# Minibinder mutations against a Methyloligella glyoxalase-like domain protein

Target sequence: MVKHTLPPGTPVLQPYLVVSDPDRLINFIRTVFGGTEAMRIHRPDGTVMHAEVRIGNSGVMVGGATEQDPARHTMLHVYVADLEGTFATAYAHGAEQIAPPMEAGDGDRRGGFKDPFGNEWWVAARIETLKAVEIEKRLREKAPASS

Starting binder: GAIEILKEIKEKIENGEELIPNAQKAFQGLDEDDLTEEEKRIYKRLLRYFYILYRKNPKGVKSFEDLDEESKEAVREFLKELKKLIKVLERK

Predicted starting complex, target first:
């Protein structure tokens, strides 16, 4: 713990997403992942400089791109309760599918999409909790046998 | 408004002009925060049917007859739920 404690519920680690239209990304996270805006700071010209959006027990930071701090692409993994519903909402908000929801072989169902800014969101729902050794065992058993 | 956009989408599907609407455009007039719980449930079902159509037909399709049976059922259910949503919104 640091000497000056963070407010309760503040994530210790937050990905920082820098995009050309932070309002649109914030809305995407709100609608697709049920995110809640924790704070927002504007530049003097009224554009969003910085925002924080909570997703469950975690969160992300969102920044508006500038010439000195250009937009970037980020890859994120998110667990959700309703995988197909998340994809349906994401598609309605401009996402492009990378991989459809399917069993991943590690006890999760998982799929991936890009948001309108090119960030990759890999999204999963846990269906069976497996230890690493069991996952590795199943991978070995599915490997093609040579005769 | 939102109702007018939804009615346009309904007519295009019924006329065969656009069987798989652009989801972002179709719902651009709806603010989910302003919907009642009933309206949200209908809206969420529409999103799921729309995703099924998109997932199975990413390049689109020329006619209803070219759809597989799961997609045909998705179109029928989409229209049913779309009509229901329009009616609920009009009562406000």
């Amino acid at each position: 713990m640091v000497k000056h404690t963070l407010p309760p519920g503040t994530p210790v680690l937050q990905p920082y997403l820098v995009v050309s239209d932070p309002d649109r990304l914030i809305n995407f996270i709100r609608t697709v992942f049920g995110g809640t805006e924790a704070m927002r700071i504007h530049r003097p010209d009224g554009t969003v400089m910085h925002a924080e959006v909570r997703i469950g027990n975690s969160g992300v930071m969102v920044g508006g791109a500038t010439e000195q701090d250009p937009a970037r692409h980020t890859m994120l993994h998110v667990y959700v309760a309703d995988l197909e519903g998340t994809f349906a909402t994401a598609y309605a908000h401009g996402a492009e599918q990378i991989a459809p929801p399917m069993e991943a072989g590690d006890g999760d169902r998982r799929g991936g999409f890009k948001d309108p800014f090119g960030n990759e969101w890999w999204v999963a729902a846990r269906i069976e909790t497996l230890k690493a050794v069991e996952i590795e065992k199943r991978l070995r058993e599915k490997a093609p046998a040579s005769s | 408004g939102a109702i007018e956009i939804l009615k346009e989408i309904k007519e295009k599907i019924e006329n065969g002009e656009e069987l798989i609407p652009n989801a972002q455009k179709a719902f651009q007039g709806l603010d989910e925060d302003d919907l009642t719980e009933e309206e949200k449930r209908i809206y969420k079902r529409l999103l799921r049917y729309f995703y099924i159509l998109y997932r199975k037909n990413p390049k689109g399709v020329k006619s209803f007859e070219d759809l597989d049976e799961e997609s045909k059922e998705a179109v029928r259910e989409f229209l049913k739920e779309l009509k229901k949503l329009i009616k609920v919104l009009e009562r406000k």

All structures and outcomes here came from a structure prediction model, and real binding may differ.

## Lysine 10 to alanine and aspartate 33 to glutamine

This pair of binder mutations came out ahead in the prediction and became the baseline. The starting design could not be placed confidently on the target. In the candidate, the binder's loop residue Gln33 grazed target Arg30, while Ala10 in helix 1 made no lasting contact. So light a touch did little to explain the gain.

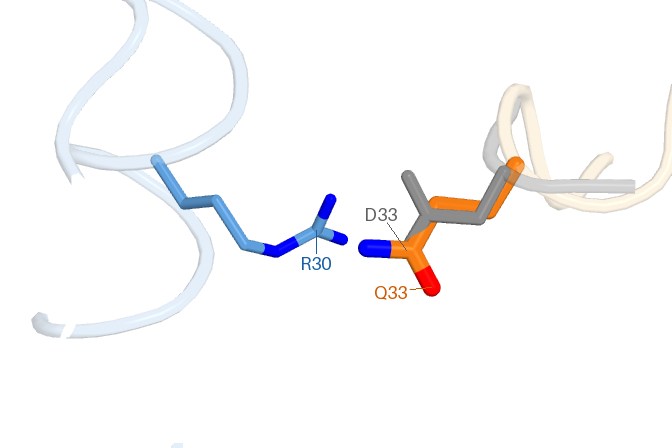
Binder aspartate 33 to glutamine near target Arg30, with the old side chain gray, the new one orange and target residues blue. Only one of the repeated predictions is pictured each time, with dashes for its possible hydrogen bonds; the text goes by what most predictions agree on, which may be fewer bonds.

## Phenylalanine 27 to leucine, glutamine 33 to glutamate, tyrosine 51 to alanine and tyrosine 54 to lysine

The prediction put this candidate far behind, with no reliable pose. In the baseline, binder Phe27 in helix 2 had rested on target Ala92. From binder helix 3, Tyr51 had covered target Glu84, Phe87, Ala88 and Tyr91, and Tyr54 had also leaned on Tyr91. Stripping these rings together probably removed too much packing surface, though no single mutation could be blamed.

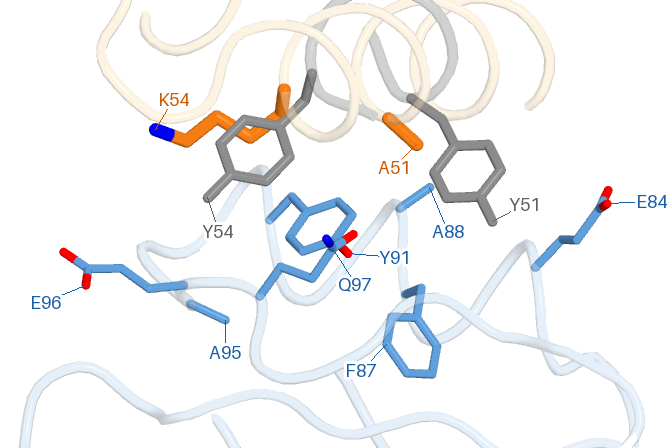
Binder tyrosine 51 to alanine and tyrosine 54 to lysine, with target Glu84, Phe87, Ala88, Tyr91 and Ala95 to Gln97.

## Proline 21 to lysine and glutamate 73 to lysine

These mutations came out ahead and were carried forward. Neither binder position, in helices 2 and 4 respectively, touched the target consistently before or after. A steadier helix without proline, or the more positive charge, might have helped, but the contacts gave no explanation.

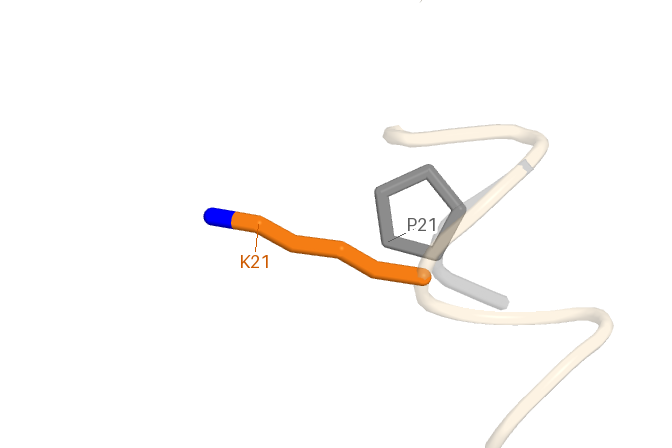
Binder proline 21 to lysine, with no target residue close enough to draw.

## Glutamine 24 to arginine

Arginine moved the design ahead in the prediction and joined the baseline. In binder helix 2, Gln24 had hydrogen-bonded to the backbone of target Tyr91 and packed on Ala92. Arg24 kept that bond, reached the backbone of target Ala95 and lay against Gly94, while binder Gln33 lost a hydrogen bond to target Arg30.

The target's helix ends here, and helix ends expose backbone carbonyls. Arginine's long reach and hydrogen-bond donors probably suited them.

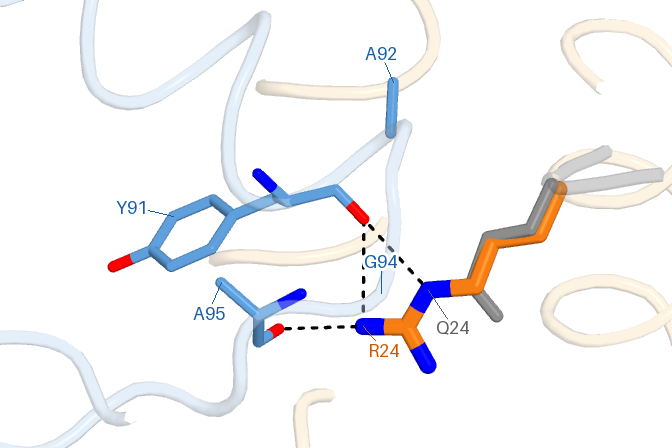
Binder glutamine 24 to arginine, with target Tyr91, Ala92, Gly94 and Ala95.

## Phenylalanine 50 to methionine and tyrosine 51 to glycine

This candidate fell far behind. Binder Met50 still packed on target Tyr91 and Ala92, as phenylalanine had, but Gly51 only brushed Ala88 in place of tyrosine's broad coverage. The pose shifted, and binder Leu47 left target Ala88. New contacts, including a salt bridge from binder Arg24 to target Glu96, did not compensate. Glycine could have both emptied the interface and loosened helix 3, although its effect was not isolated.

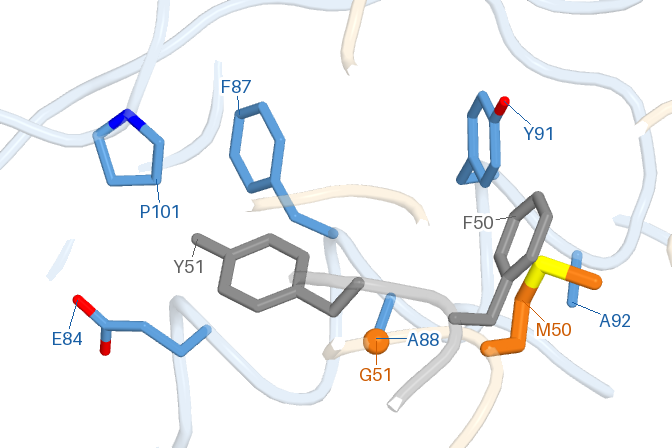
Binder tyrosine 51 to glycine and phenylalanine 50 to methionine, with target Glu84, Phe87, Ala88, Tyr91, Ala92 and Pro101.

## Proline 58 to asparagine

The candidate came out about level with the baseline and was not kept. Proline and asparagine in this binder loop both only skimmed target Gln97, consistent with a tolerant position at the rim.

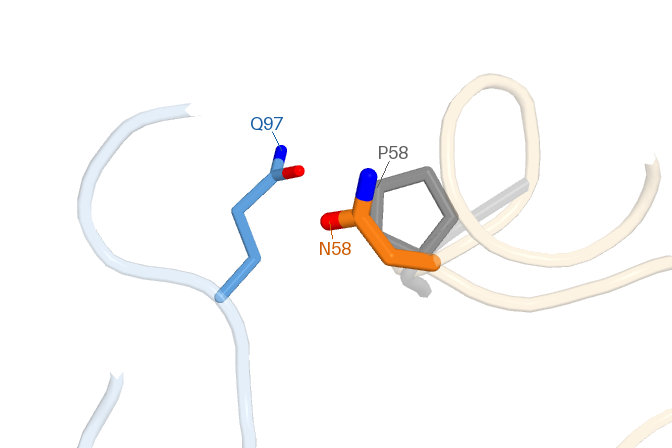
Binder proline 58 to asparagine beside target Gln97.

## Phenylalanine 27 to glutamine, phenylalanine 50 to leucine, tyrosine 51 to phenylalanine and proline 58 to methionine

Together these landed far behind, and the model could no longer settle on a pose. Both binder phenylalanines that had covered target Ala92 were replaced, and position 51 lost its hydroxyl. Keeping positions 50 and 51 hydrophobic was not enough in this combination.

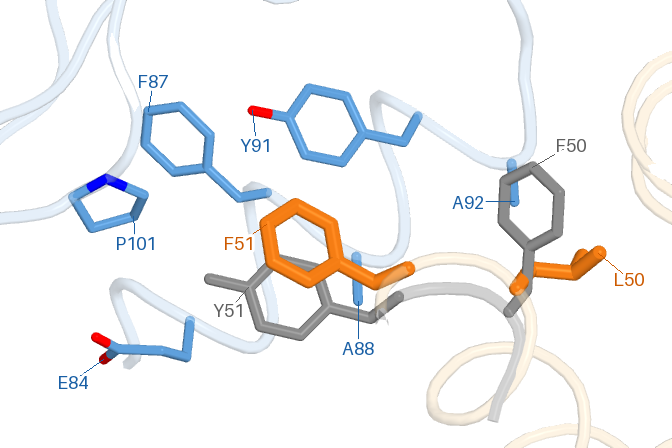
Binder tyrosine 51 to phenylalanine and phenylalanine 50 to leucine, overlaid on the baseline pose, with target Glu84, Phe87, Ala88, Tyr91, Ala92 and Pro101.

## Phenylalanine 50 to isoleucine

This mutation alone put the design far behind in the prediction. Binder Ile50 still met target Tyr91 and Ala92, but its neighbors changed: Tyr51 left target Tyr91, and Tyr54 lost its hydrogen bond to the backbone of target Gln97. The bridge from binder Arg24 to target Glu96 reappeared. A shorter, branched side chain probably could not support the packing that the flat ring had.

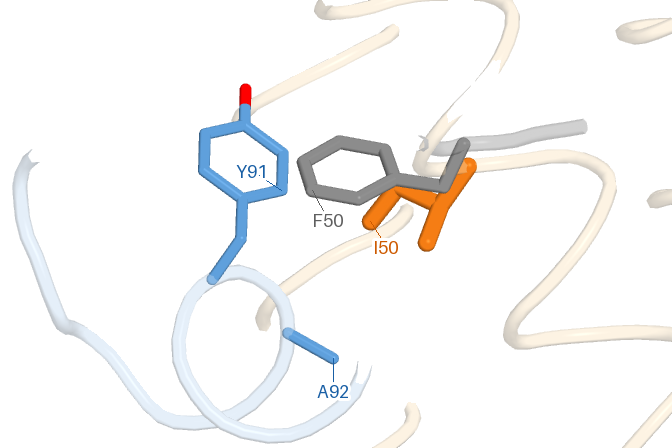
Binder phenylalanine 50 to isoleucine, with target Tyr91 and Ala92.

## Glutamate 18 to glycine, glycine 29 to valine, proline 58 to asparagine and glutamate 77 to lysine

The set came out ahead and formed the new baseline. Binder Asn58 now packed against target Gln97, while positions 18 (loop), 29 (helix 2) and 77 (helix 4) stayed clear of the target. Binder Asp31 gained packing and a hydrogen bond with target His93. The backbone of binder Arg55 bonded to target Gln97, as Tyr54's bond to that residue disappeared.

Asn58 alone had made little difference, so the other mutations probably contributed, perhaps by adjusting how the helices sat.

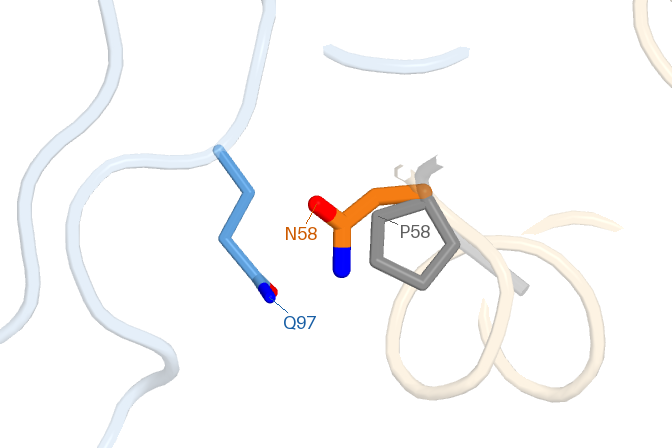
Binder proline 58 to asparagine, shown with target Gln97.

## Leucine 47 to valine, phenylalanine 50 to tryptophan, tyrosine 51 to aspartate and tyrosine 54 to isoleucine

The prediction placed this candidate far behind and gave no dependable pose. The mutations rebuilt the face of binder helix 3 that had covered target Ala88, Tyr91 and Ala92. Aspartate also brought negative charge to a position that had touched target Glu84, one of several plausible causes.

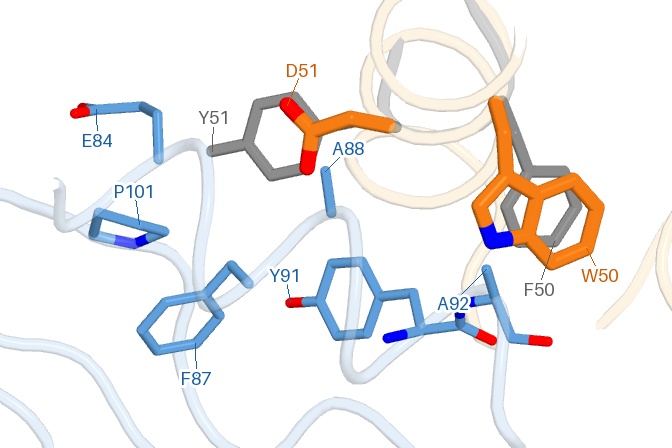
Binder tyrosine 51 to aspartate and phenylalanine 50 to tryptophan, overlaid on the baseline pose, with target Glu84, Phe87, Ala88, Tyr91, Ala92 and Pro101.

## Arginine 24 to alanine, tyrosine 54 to phenylalanine, arginine 55 to methionine and asparagine 58 to alanine

This combination also finished far behind, its placement uncertain. Alanine could not supply binder Arg24's hydrogen bonds to the target backbone, and the other mutations altered residues that had met target Tyr91 and Gln97. Losing polar groups across the interface may have left too little to orient the binder.

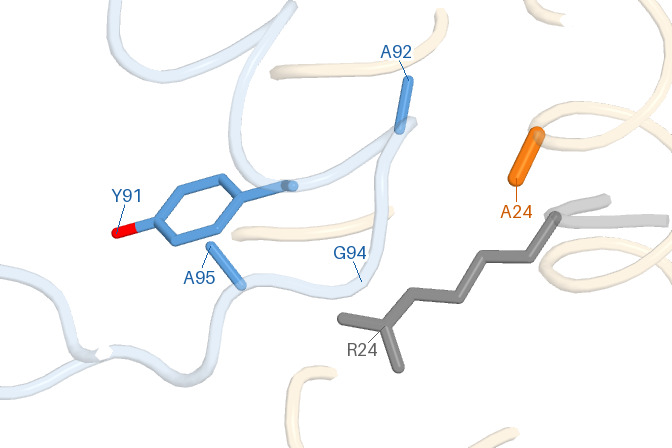
Binder arginine 24 to alanine, with target Tyr91, Ala92, Gly94 and Ala95.

## Arginine 24 to glutamine and threonine 36 to serine

The candidate came out plainly behind. Binder Gln24 held the backbone of target Tyr91 and packed on Ala92, but no longer reached Gly94 or Ala95. Binder Tyr54 regained its bond to the target's Gln97 backbone. Loop position 36 made no stable contact either way, so glutamine was the likelier cause, matching the earlier gain from arginine.

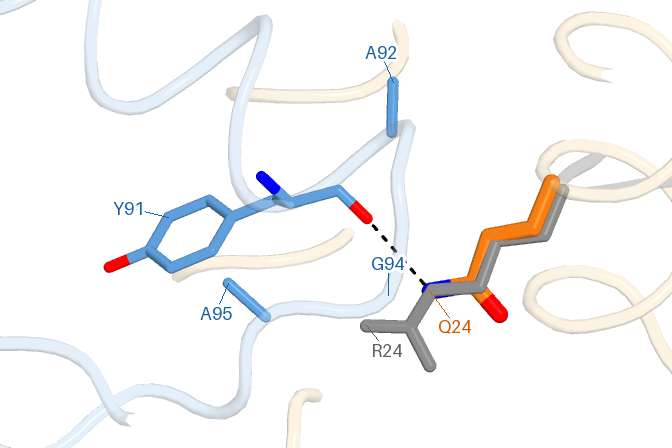
Binder arginine 24 to glutamine, with target Tyr91, Ala92, Gly94 and Ala95.

## Arginine 24 to leucine

Leucine left the design far behind in the prediction. Binder Leu24 packed on target Ala92, but its side chain could not hydrogen-bond to the backbone of Tyr91 or Ala95. The order of arginine, then glutamine, then leucine suggested that donating hydrogen bonds mattered more here than hydrophobic contact.

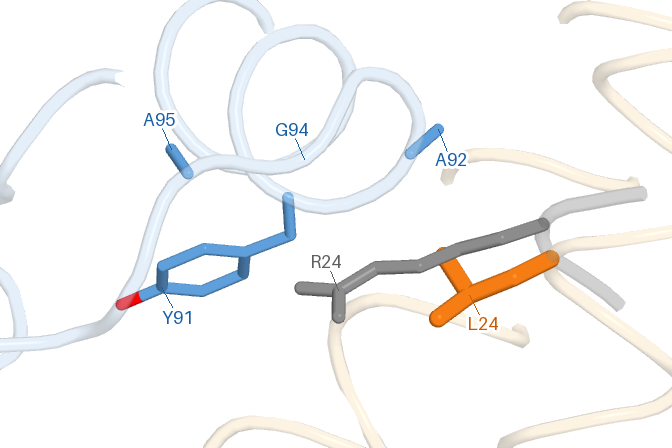
Binder arginine 24 to leucine, with target Tyr91, Ala92, Gly94 and Ala95.

## Tyrosine 54 to arginine

This single mutation came out far behind. Binder Arg54 still lay against target Tyr91, and both it and Arg24 formed salt bridges with target Glu96. However, the backbone of binder Arg55 lost its bond to target Gln97. Exposed salt bridges compete with water, and these apparently could not replace the fit of an aromatic ring.

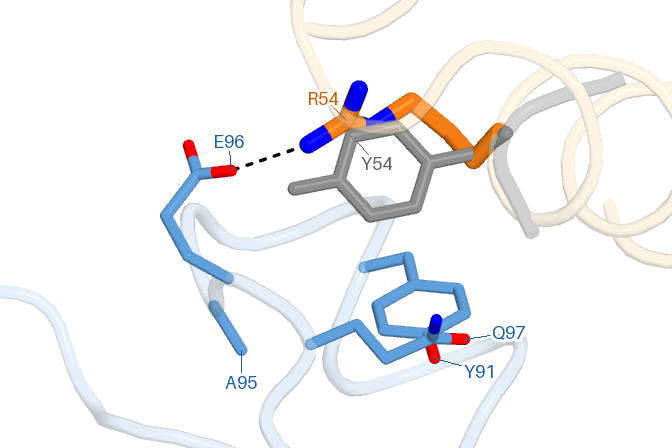
Binder tyrosine 54 to arginine, with target Tyr91, Ala95, Glu96 and Gln97.

## Tyrosine 51 to valine and asparagine 58 to glutamine

The pair trailed the baseline in the prediction. Binder Val51 reached only target Ala88, giving up Glu84, Phe87 and Tyr91, while Gln58 kept the packing on Gln97. Binder Leu47 and Arg55 lost their contacts as Arg24 and Tyr54 engaged target Glu96. Valine was probably too small to span the patch, though glutamine's share was unknown.

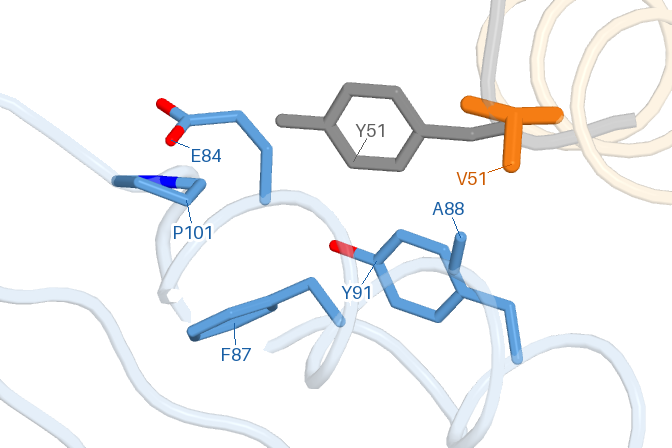
Binder tyrosine 51 to valine, with target Glu84, Phe87, Ala88, Tyr91 and Pro101.

## Phenylalanine 27 to leucine, leucine 47 to alanine, tyrosine 51 to phenylalanine and arginine 55 to asparagine

These mutations dropped the design far behind, without a trustworthy pose. Binder positions 27 and 47, which had covered target Ala92 and Ala88, both shrank, plausibly leaving gaps. With so many changes, the value of binder Tyr51's hydroxyl remained unresolved.

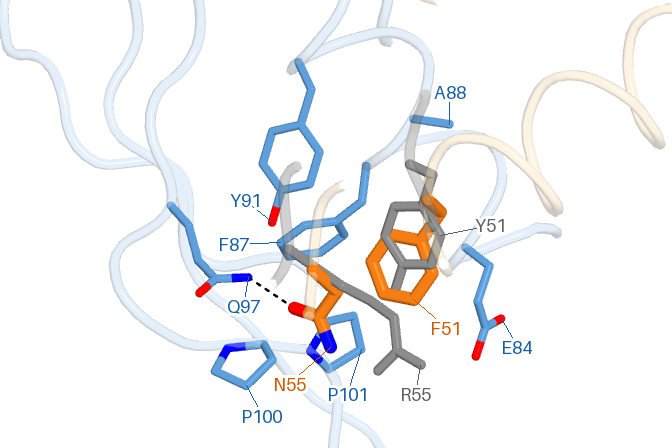
Binder tyrosine 51 to phenylalanine and arginine 55 to asparagine, with target Glu84, Phe87, Ala88, Tyr91, Gln97, Pro100 and Pro101.

## Phenylalanine 27 to histidine and phenylalanine 50 to tyrosine

The candidate came out far behind, and its docking was uncertain. Both binder positions remained aromatic but became more polar. The methyl group of target Ala92, which both phenylalanines had covered, offers no hydrogen-bond partner, so either new ring may have been costly to bury.

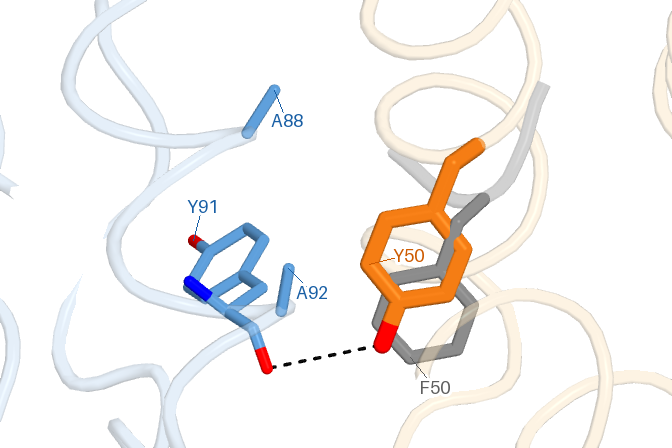
Binder phenylalanine 50 to tyrosine, with target Ala88, Tyr91 and Ala92.

## The final design

The best design was the candidate that introduced Gly18, Val29, Asn58 and Lys77, on top of the binder's earlier Ala10, Gln33, Lys21, Lys73 and Arg24. It came out far ahead of the start, with a confidently predicted interface.

Final binder: GAIEILKEIAEKIENGEGLIKNARKAFQVLDEQDLTEEEKRIYKRLLRYFYILYRKNNKGVKSFEDLDEESKKAVRKFLKELKKLIKVLERK

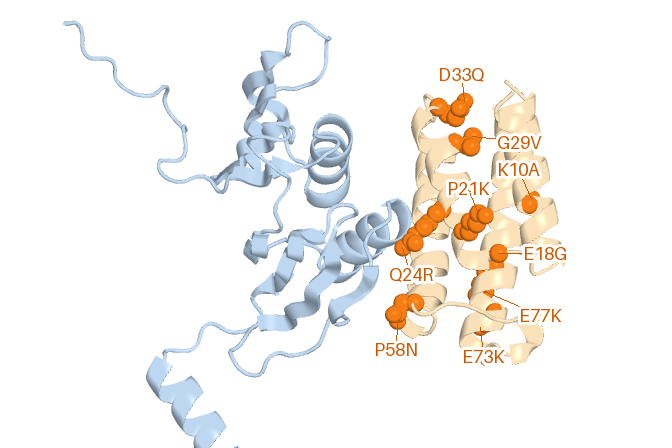
The final complex, with the target pale blue, the binder pale orange and side chains that differ from the start as orange spheres.

## What this target wants from a binder

The predictions favored large nonpolar and aromatic side chains over the target helix running from Glu84 to His93. Binder Phe27 and Phe50 covered target Ala92, Leu47 covered Ala88, and Phe50, Tyr51 and Tyr54 gathered around Tyr91, with Tyr51 extending to Glu84 and Phe87. Single mutations supported the rings at 50 and 54; evidence for 27, 47 and 51 came only from combinations.

At the end of that helix, the predictions favored a long hydrogen-bond donor, binder Arg24, reaching the backbone of target Tyr91 and Ala95. Binder Asp31 at target His93, and Asn58 and the Arg55 backbone at target Gln97, completed the rim, though none was shown to help on its own.

The changes to avoid, by these predictions, were shrinking the aromatic cluster, adding polarity over target Ala92, and removing the donor at binder position 24. Salt bridges to target Glu96 were no substitute for packing, as they appeared only in candidates that came out behind.